# Designing a minibinder against a Saganbacteria nucleotidyltransferase domain

The surface this binder covers includes one face of a helix, a neighbouring hydrophobic patch, a cluster of acidic side chains and a loop bearing a tyrosine. It belongs to a polymerase beta nucleotidyltransferase domain-containing protein from Saganbacteria.

Target sequence: MSKKNGVKKRVLFYLNSIAKKIPIKQAVLFGSYAQGRPGKYSDIDLAIFSPKFSDRTHLKDIKFLWTEAAKIDSQIEPLPFSTSEMRNVDPRSFLGEILKNGKIIYKK

The starting minibinder, 92 residues long: NKEELIAFLDFLYEELSKLFPDPEDRRTLRRIIKGLKFIVRKSKKSPAEIVEDLISFIDSRLGDPNNGFSPEAKKVLRKLAEILRKLLKKLQ

Predicted structure:
């Protein structure tokens, strides 16, 4: 089995675990794993879009995602985004880069 | 402003990573700094409130029984939090 399939399996396991607790609209794999150039210890960079995430609750949202990731694979670095942020995305912004160069790995 | 805080976090990564020759500890620090920078970028709060959130995030990582941090990584992360507490005092 390829290394890519092992990472995808762990990421999907994580996302399914999160999905039992909050609705997930979409998750995007980005960074070195999305570009097919991961090193041995590369971060698994993951953007998670949920209607339950917001600017007001941002600290709580990132703490939740990182606490859950540590239970499964601490190389997963999840970043929370609200579903409202998927509208009017500046293509030059950090989120714009993620959506342009990332790979949708989960969608509902 | 946010750009100055992000540049400061990058500076802290470079300086603190020199304290630990172990690549795993440096990767741990890098991951934490990435999380802090994301908090800064997303926040609409005052500078002092942002720094409070950064400290709170680091403390939550240190308190997570599943963090897997080496003793050396914990030491550096506590030092990072201490540096941010000193910055917070200057902003208040």
């Amino acid at each position: 089995m390829s290394k890519k399939n092992g990472v995808k399996k762990r990421v999907l396991f994580y996302l399914n675990s999160i999905a039992k607790k909050i609705p997930i609209k979409q998750a995007v794999l980005f960074g070195s794993y999305a570009q097919g150039r991961p090193g041995k210890y590369s971060d698994i960079d993951l953007a998670i879009f949920s209607p339950k995430f917001s600017d007001r609750t941002h600290l709580k949202d990132i703490k939740f995602l990182w606490t859950e990731a540590a239970k499964i694979d601490s190389q997963i670095e999840p970043l929370p985004f609200s579903t409202s942020e998927m509208r009017n995305v500046d293509p030059r912004s950090f989120l714009g880069e993620i959506l342009k160069n990332g790979k949708i790995i989960y969608k509902k | 402003n946010k750009e100055e805080l992000i540049a400061f976090l990058d500076f802290l990564y470079e300086e603190l990573s020199k304290l630990f020759p172990d690549p795993e500890d440096r990767r741990t620090l890098r991951r934490i700094i990435k999380g802090l920078k994301f908090i800064v970028r997303k926040s609409k709060k005052s500078p002092a409130e942002i720094v409070e959130d950064l400290i709170s995030f680091i403390d939550s990582r240190l308190g997570d029984p599943n963090n897997g941090f080496s003793p050396e990584a914990k030491k550096v992360l506590r030092k990072l939090a201490e540096i941010l507490r000193k910055l917070l005092k200057k902003l208040q």

All structures and binding outcomes here come from computational prediction, and none has been measured. Each trial mutates the working design, the best so far, and is compared with it. Only mutations that improve on it are carried forward.

## Along the target's helix

Is predicted binding stronger or weaker with S60F? Neither; it is about equal, so the starting design stays. Position 60, in the binder's third helix, rests against the target's K63 as either serine or phenylalanine. The binder's I39 and F57 also reach target L59, to no evident benefit.

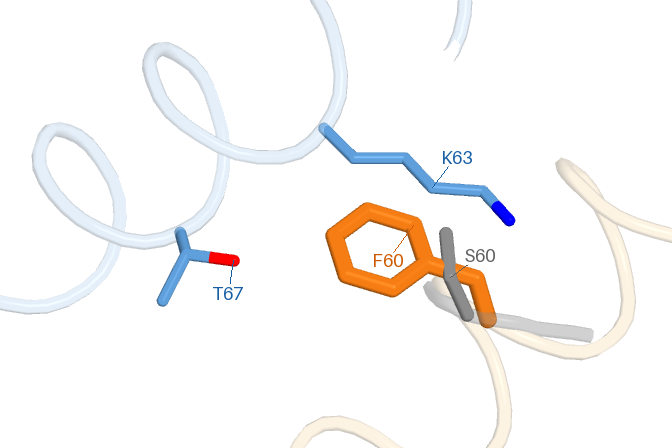
S60F beside target K63 and T67, with the old side chain in gray, the new one in orange and target residues in blue. In every panel, a dashed line is a polar contact in that particular model; some don't hold up in repeat predictions, and the text doesn't count them.

Does D53S do anything to predicted binding? Yes, it weakens it greatly, and no reliable complex emerges. D53, also in the third helix, lies against the target's L59. That contact alone does not explain why an aspartate should matter so much.

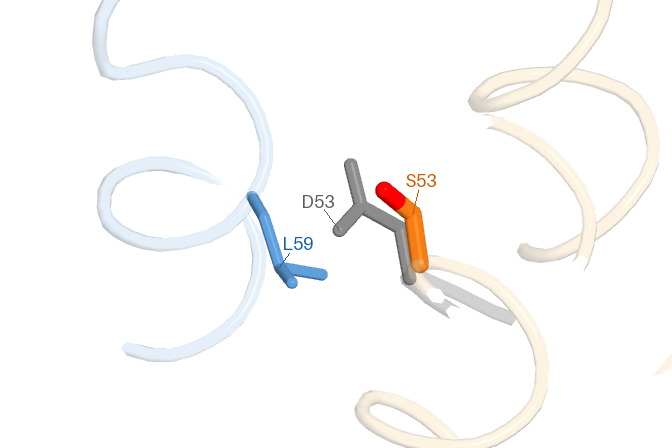
D53S near target L59.

Would the N66Y variant be expected to lose grip on the target? No, its grip tightens, and it becomes the working design. The binder's loop asparagine touches target A70, whereas tyrosine reaches K71 as well. The broad ring probably covers more of the alanine's methyl group and the lysine's hydrocarbon stem.

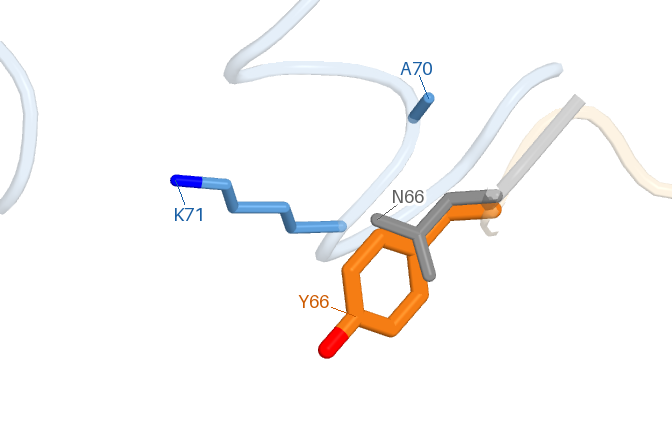
N66Y with target A70 and K71.

With N66Y in place, is S60F predicted to bind more strongly or more weakly? More weakly. Phenylalanine still meets target K63, but binder F38 loses target H58 and F94, and binder R61 loses its hydrogen bond to T67. Despite new contacts elsewhere, the ring may shift the binder unfavorably in this background.

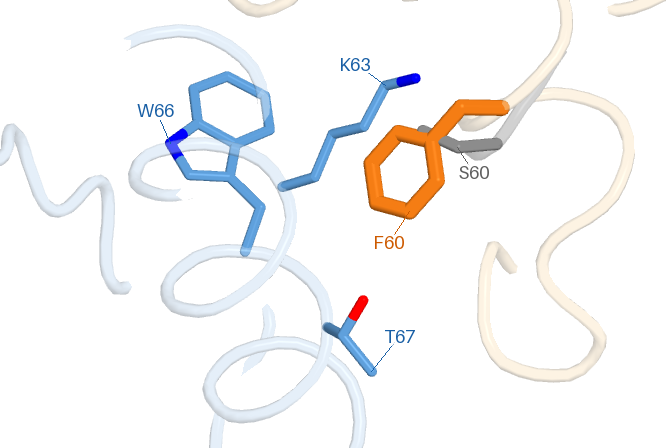
S60F with target K63, W66 and T67.

## The acidic cluster and its surroundings

Does R27K change predicted binding at all? Yes, it weakens it. In the binder's second helix, R27 touches target Y41 and Q75 and forms a salt bridge with D43. Lysine keeps only Y41, taking a backbone hydrogen bond there while binder R30 loses one. Arginine's longer, forked tip seems better able to span these partners.

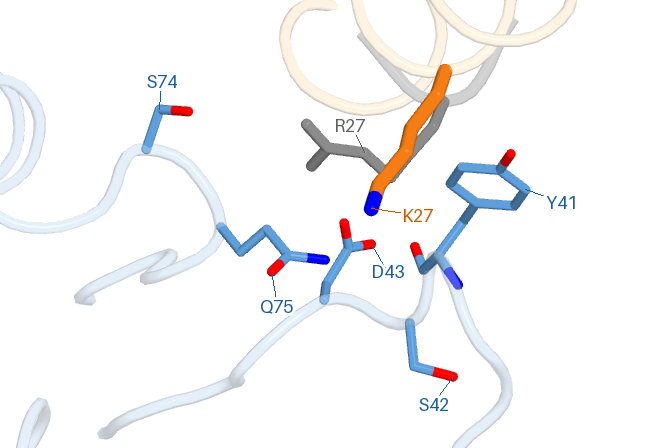
R27K among target Y41, D43 and Q75.

Would I32V loosen the modelled grip? Yes, it would. Binder I32 only grazes target W66, and valine makes no consistent contact. Binder R31 and F38 actually gain contacts, so the interface offers little explanation; the missing methyl group may matter to the binder's own packing.

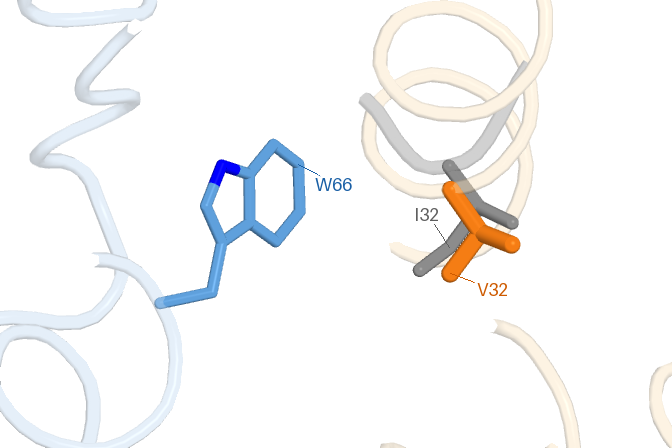
I32V near target W66.

Which word fits the predicted binding of I39M+D53A+D64N, stronger or weaker? Much weaker, with no dependable placement on the target. Beforehand, binder I39 sits against target I62, D53 meets L59, and loop residue D64 brushes T67 and A70. Losing D53 could be enough, given D53S, but the three effects cannot be separated.

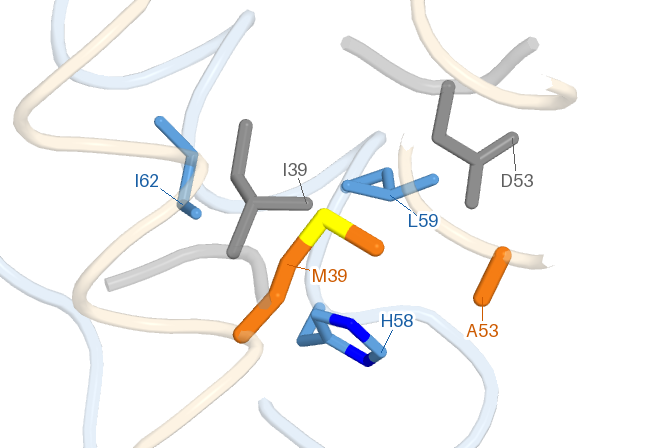
I39M+D53A with target H58, L59 and I62.

Does K34R make any difference to predicted binding? Yes, it weakens it. From the binder's second helix, both lysine and arginine form salt bridges with target D43, D45 and E77. Binder I39 gains target H58 while F38 loses F94, hinting that the bulkier tip disturbs nearby packing.

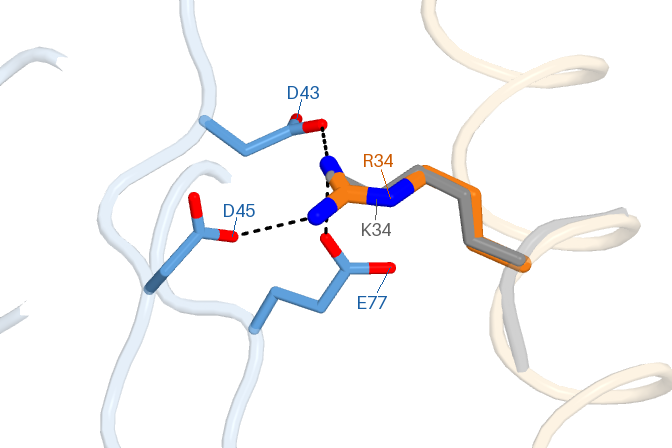
K34R facing target D43, D45 and E77.

## Hydrophobic contacts and the charges beside them

If the F57V variant were made, is it expected to lose grip? Yes, severely, and the model cannot place it with confidence. F57 extends from the binder's third helix onto target I62 and W66. Valine is also hydrophobic, but probably too short to fill that space.

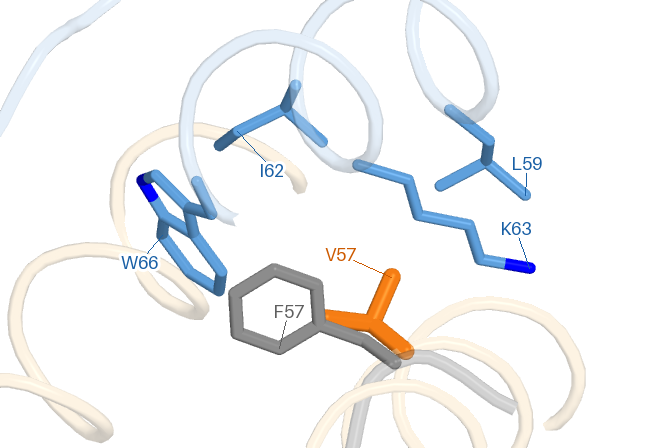
F57V with target L59, I62, K63 and W66.

Is T28A+K34R+Y66H a stronger or a weaker binder in the prediction? Weaker. Binder position 28 has no lasting target contact either way, R34 keeps the three salt bridges, and H66 still touches target A70 and K71. Binder R30 loses its hydrogen bond to the Y41 backbone. K34R is unfavorable alone, so the other two mutations cannot be judged from this.

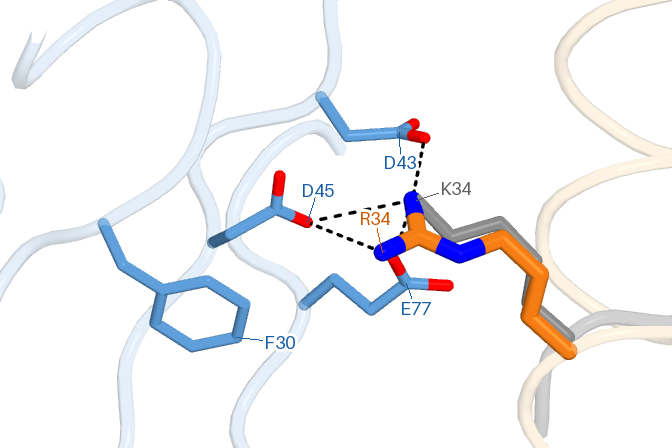
K34R with target D43, D45 and E77.

Does K34Y affect predicted binding? Yes, it weakens it. Tyrosine lies against target E77 and L79 but gives up all three of lysine's salt bridges. Although binder R31 picks up one with E77, a neutral ring appears a poor exchange for a positive charge among carboxylates.

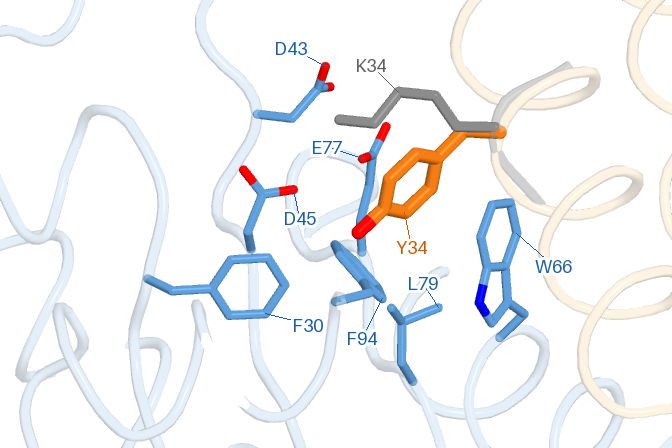
K34Y with target D43, D45, E77 and L79.

Would E24P+R30S+F38S cost the binder its modelled grip? Yes, to a large degree; no convincing complex remains. All three sit in the binder's second helix, where E24 touches target Y41, R30 binds the Y41 backbone and D43, and F38 contacts H58, L79, P80, F81 and F94. Losing that ring is a plausible cause, though this trial does not isolate it.

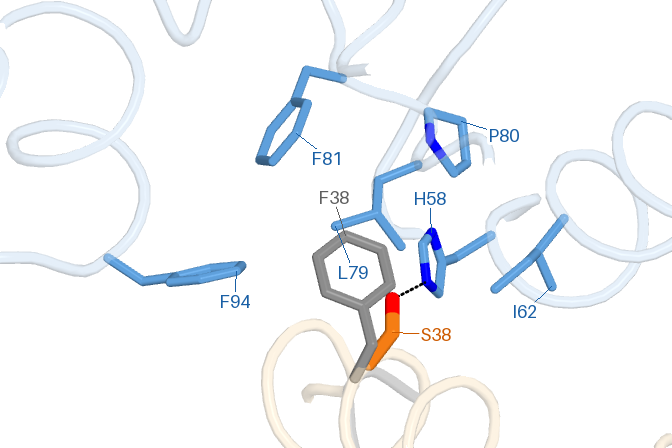
F38S with target H58, L79, P80, F81 and F94.

Stronger or weaker: what is predicted for F38P alone? Far weaker, again without a reliable complex. Proline cannot replace the phenylalanine's reach into the hydrophobic patch, and it also tends to break helices. Either effect could be responsible.

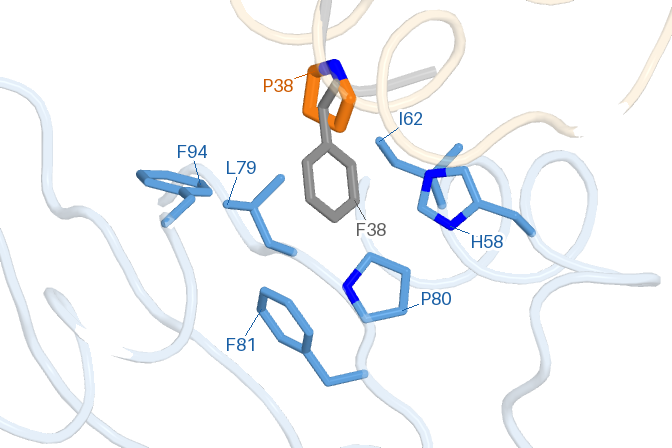
F38P with target H58, L79, P80, F81 and F94.

## Around W66 and the rim

Does K34R+G35A+K44F do anything to predicted binding? Yes, it strengthens it, and all three mutations enter the working design. R34 retains the salt bridges to target D43, D45 and E77. Binder G35 only skims the target, whereas alanine settles against W66 and may also steady its own helix. In the following loop, F44 trades lysine's salt bridge with target D55 for a packing contact. Since K34R alone is unfavorable, the gain presumably involves one or both of the others.

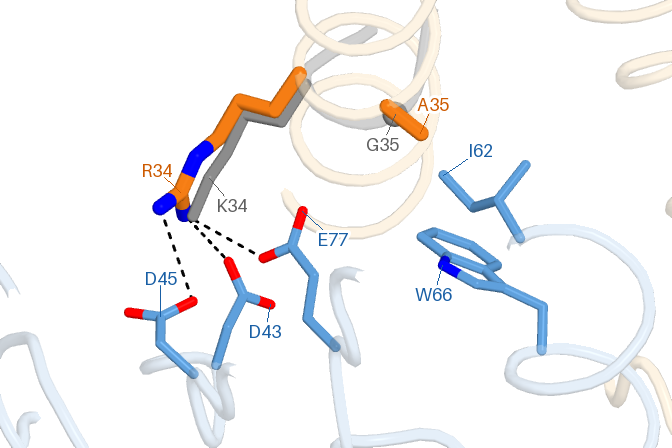
K34R+G35A with target D43, D45, W66 and E77.

Would the D53R variant be expected to hold on less tightly? Yes, far less, with no trustworthy bound arrangement. A long positive side chain replaces the aspartate beside target L59. Serine fares as badly, suggesting a need for something particular to aspartate that the contacts do not reveal.

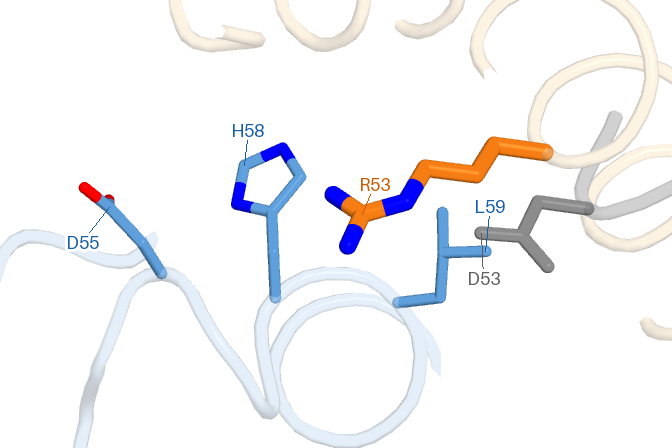
D53R near target D55, H58 and L59.

Is binding predicted to be stronger or weaker with R61W? Much weaker, and the binder's position becomes uncertain. R61, in the third helix, lies against target W66 and hydrogen bonds to its backbone and to T67. A rigid tryptophan probably cannot reproduce that mix of packing and polar contacts.

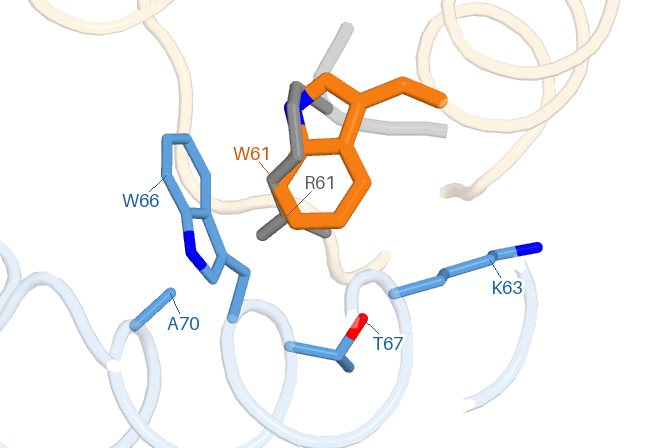
R61W with target W66, T67 and A70.

Does E24R alter predicted binding? Not really; it is neutral and is not kept. Either side chain rests on target Y41, suggesting that charge matters little at this binder position. Binder R27 loses Q75 and R30 loses its Y41 hydrogen bond, at no clear cost.

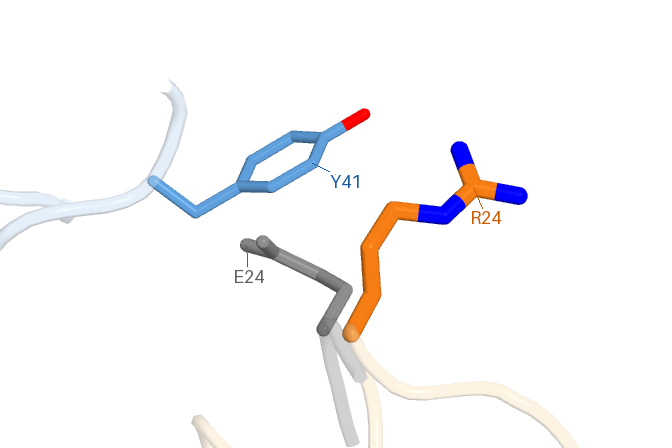
E24R beside target Y41.

Would R31Y be predicted to loosen the grip? Yes, greatly. Binder R31 contacts target W66, forms a salt bridge with D43 and hydrogen bonds to the backbone of S74 and I76. Tyrosine touches D43 and Q75 and bonds to the D43 backbone, but replaces little of that network. Binder R30 and R61 also lose hydrogen bonds, so the disturbance seems to spread.

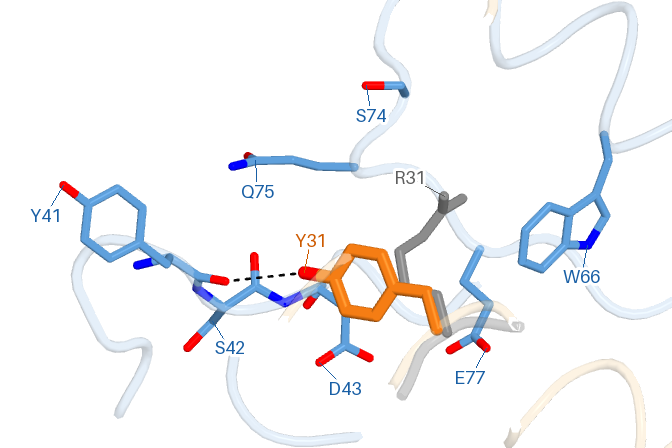
R31Y with target D43, W66, S74 and Q75.

## The whole interface

The best design carries K34R+G35A+K44F+N66Y. It has a confidently modelled interface and is predicted to bind far better than the starting design.

Final sequence: NKEELIAFLDFLYEELSKLFPDPEDRRTLRRIIRALKFIVRKSFKSPAEIVEDLISFIDSRLGDPYNGFSPEAKKVLRKLAEILRKLLKKLQ

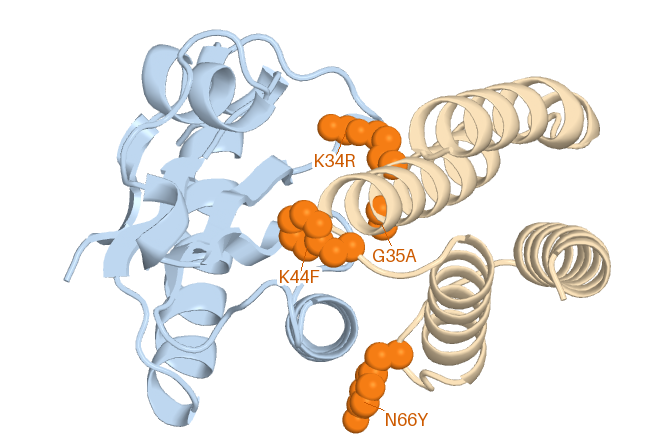
The final complex, with the target in pale blue, the binder in pale orange and side chains that differ from the start as orange spheres.

What does this target want from a binder? The predictions favor positive side chains facing its acidic cluster: arginine at binder positions 27 and 31, and a positive charge at 34, where arginine helps only as part of G35A+K44F's combination with it. They favor phenylalanine at 38 for the patch around target L79, F81 and F94, and at 57 against I62 and W66. They also favor keeping binder R61 for its hydrogen bonds, along with D53 and I32, whose roles are less clear.

Modelled gains come from tyrosine at binder position 66, over target A70 and K71, and from the combination that includes alanine at 35 and phenylalanine at 44. Position 24 accepts either charge. The predictions argue against shrinking the phenylalanines at 38 and 57, putting proline at 38, adding bulk at 60 alongside Y66, or swapping the charged residues at 31, 34 and 61 for aromatic rings.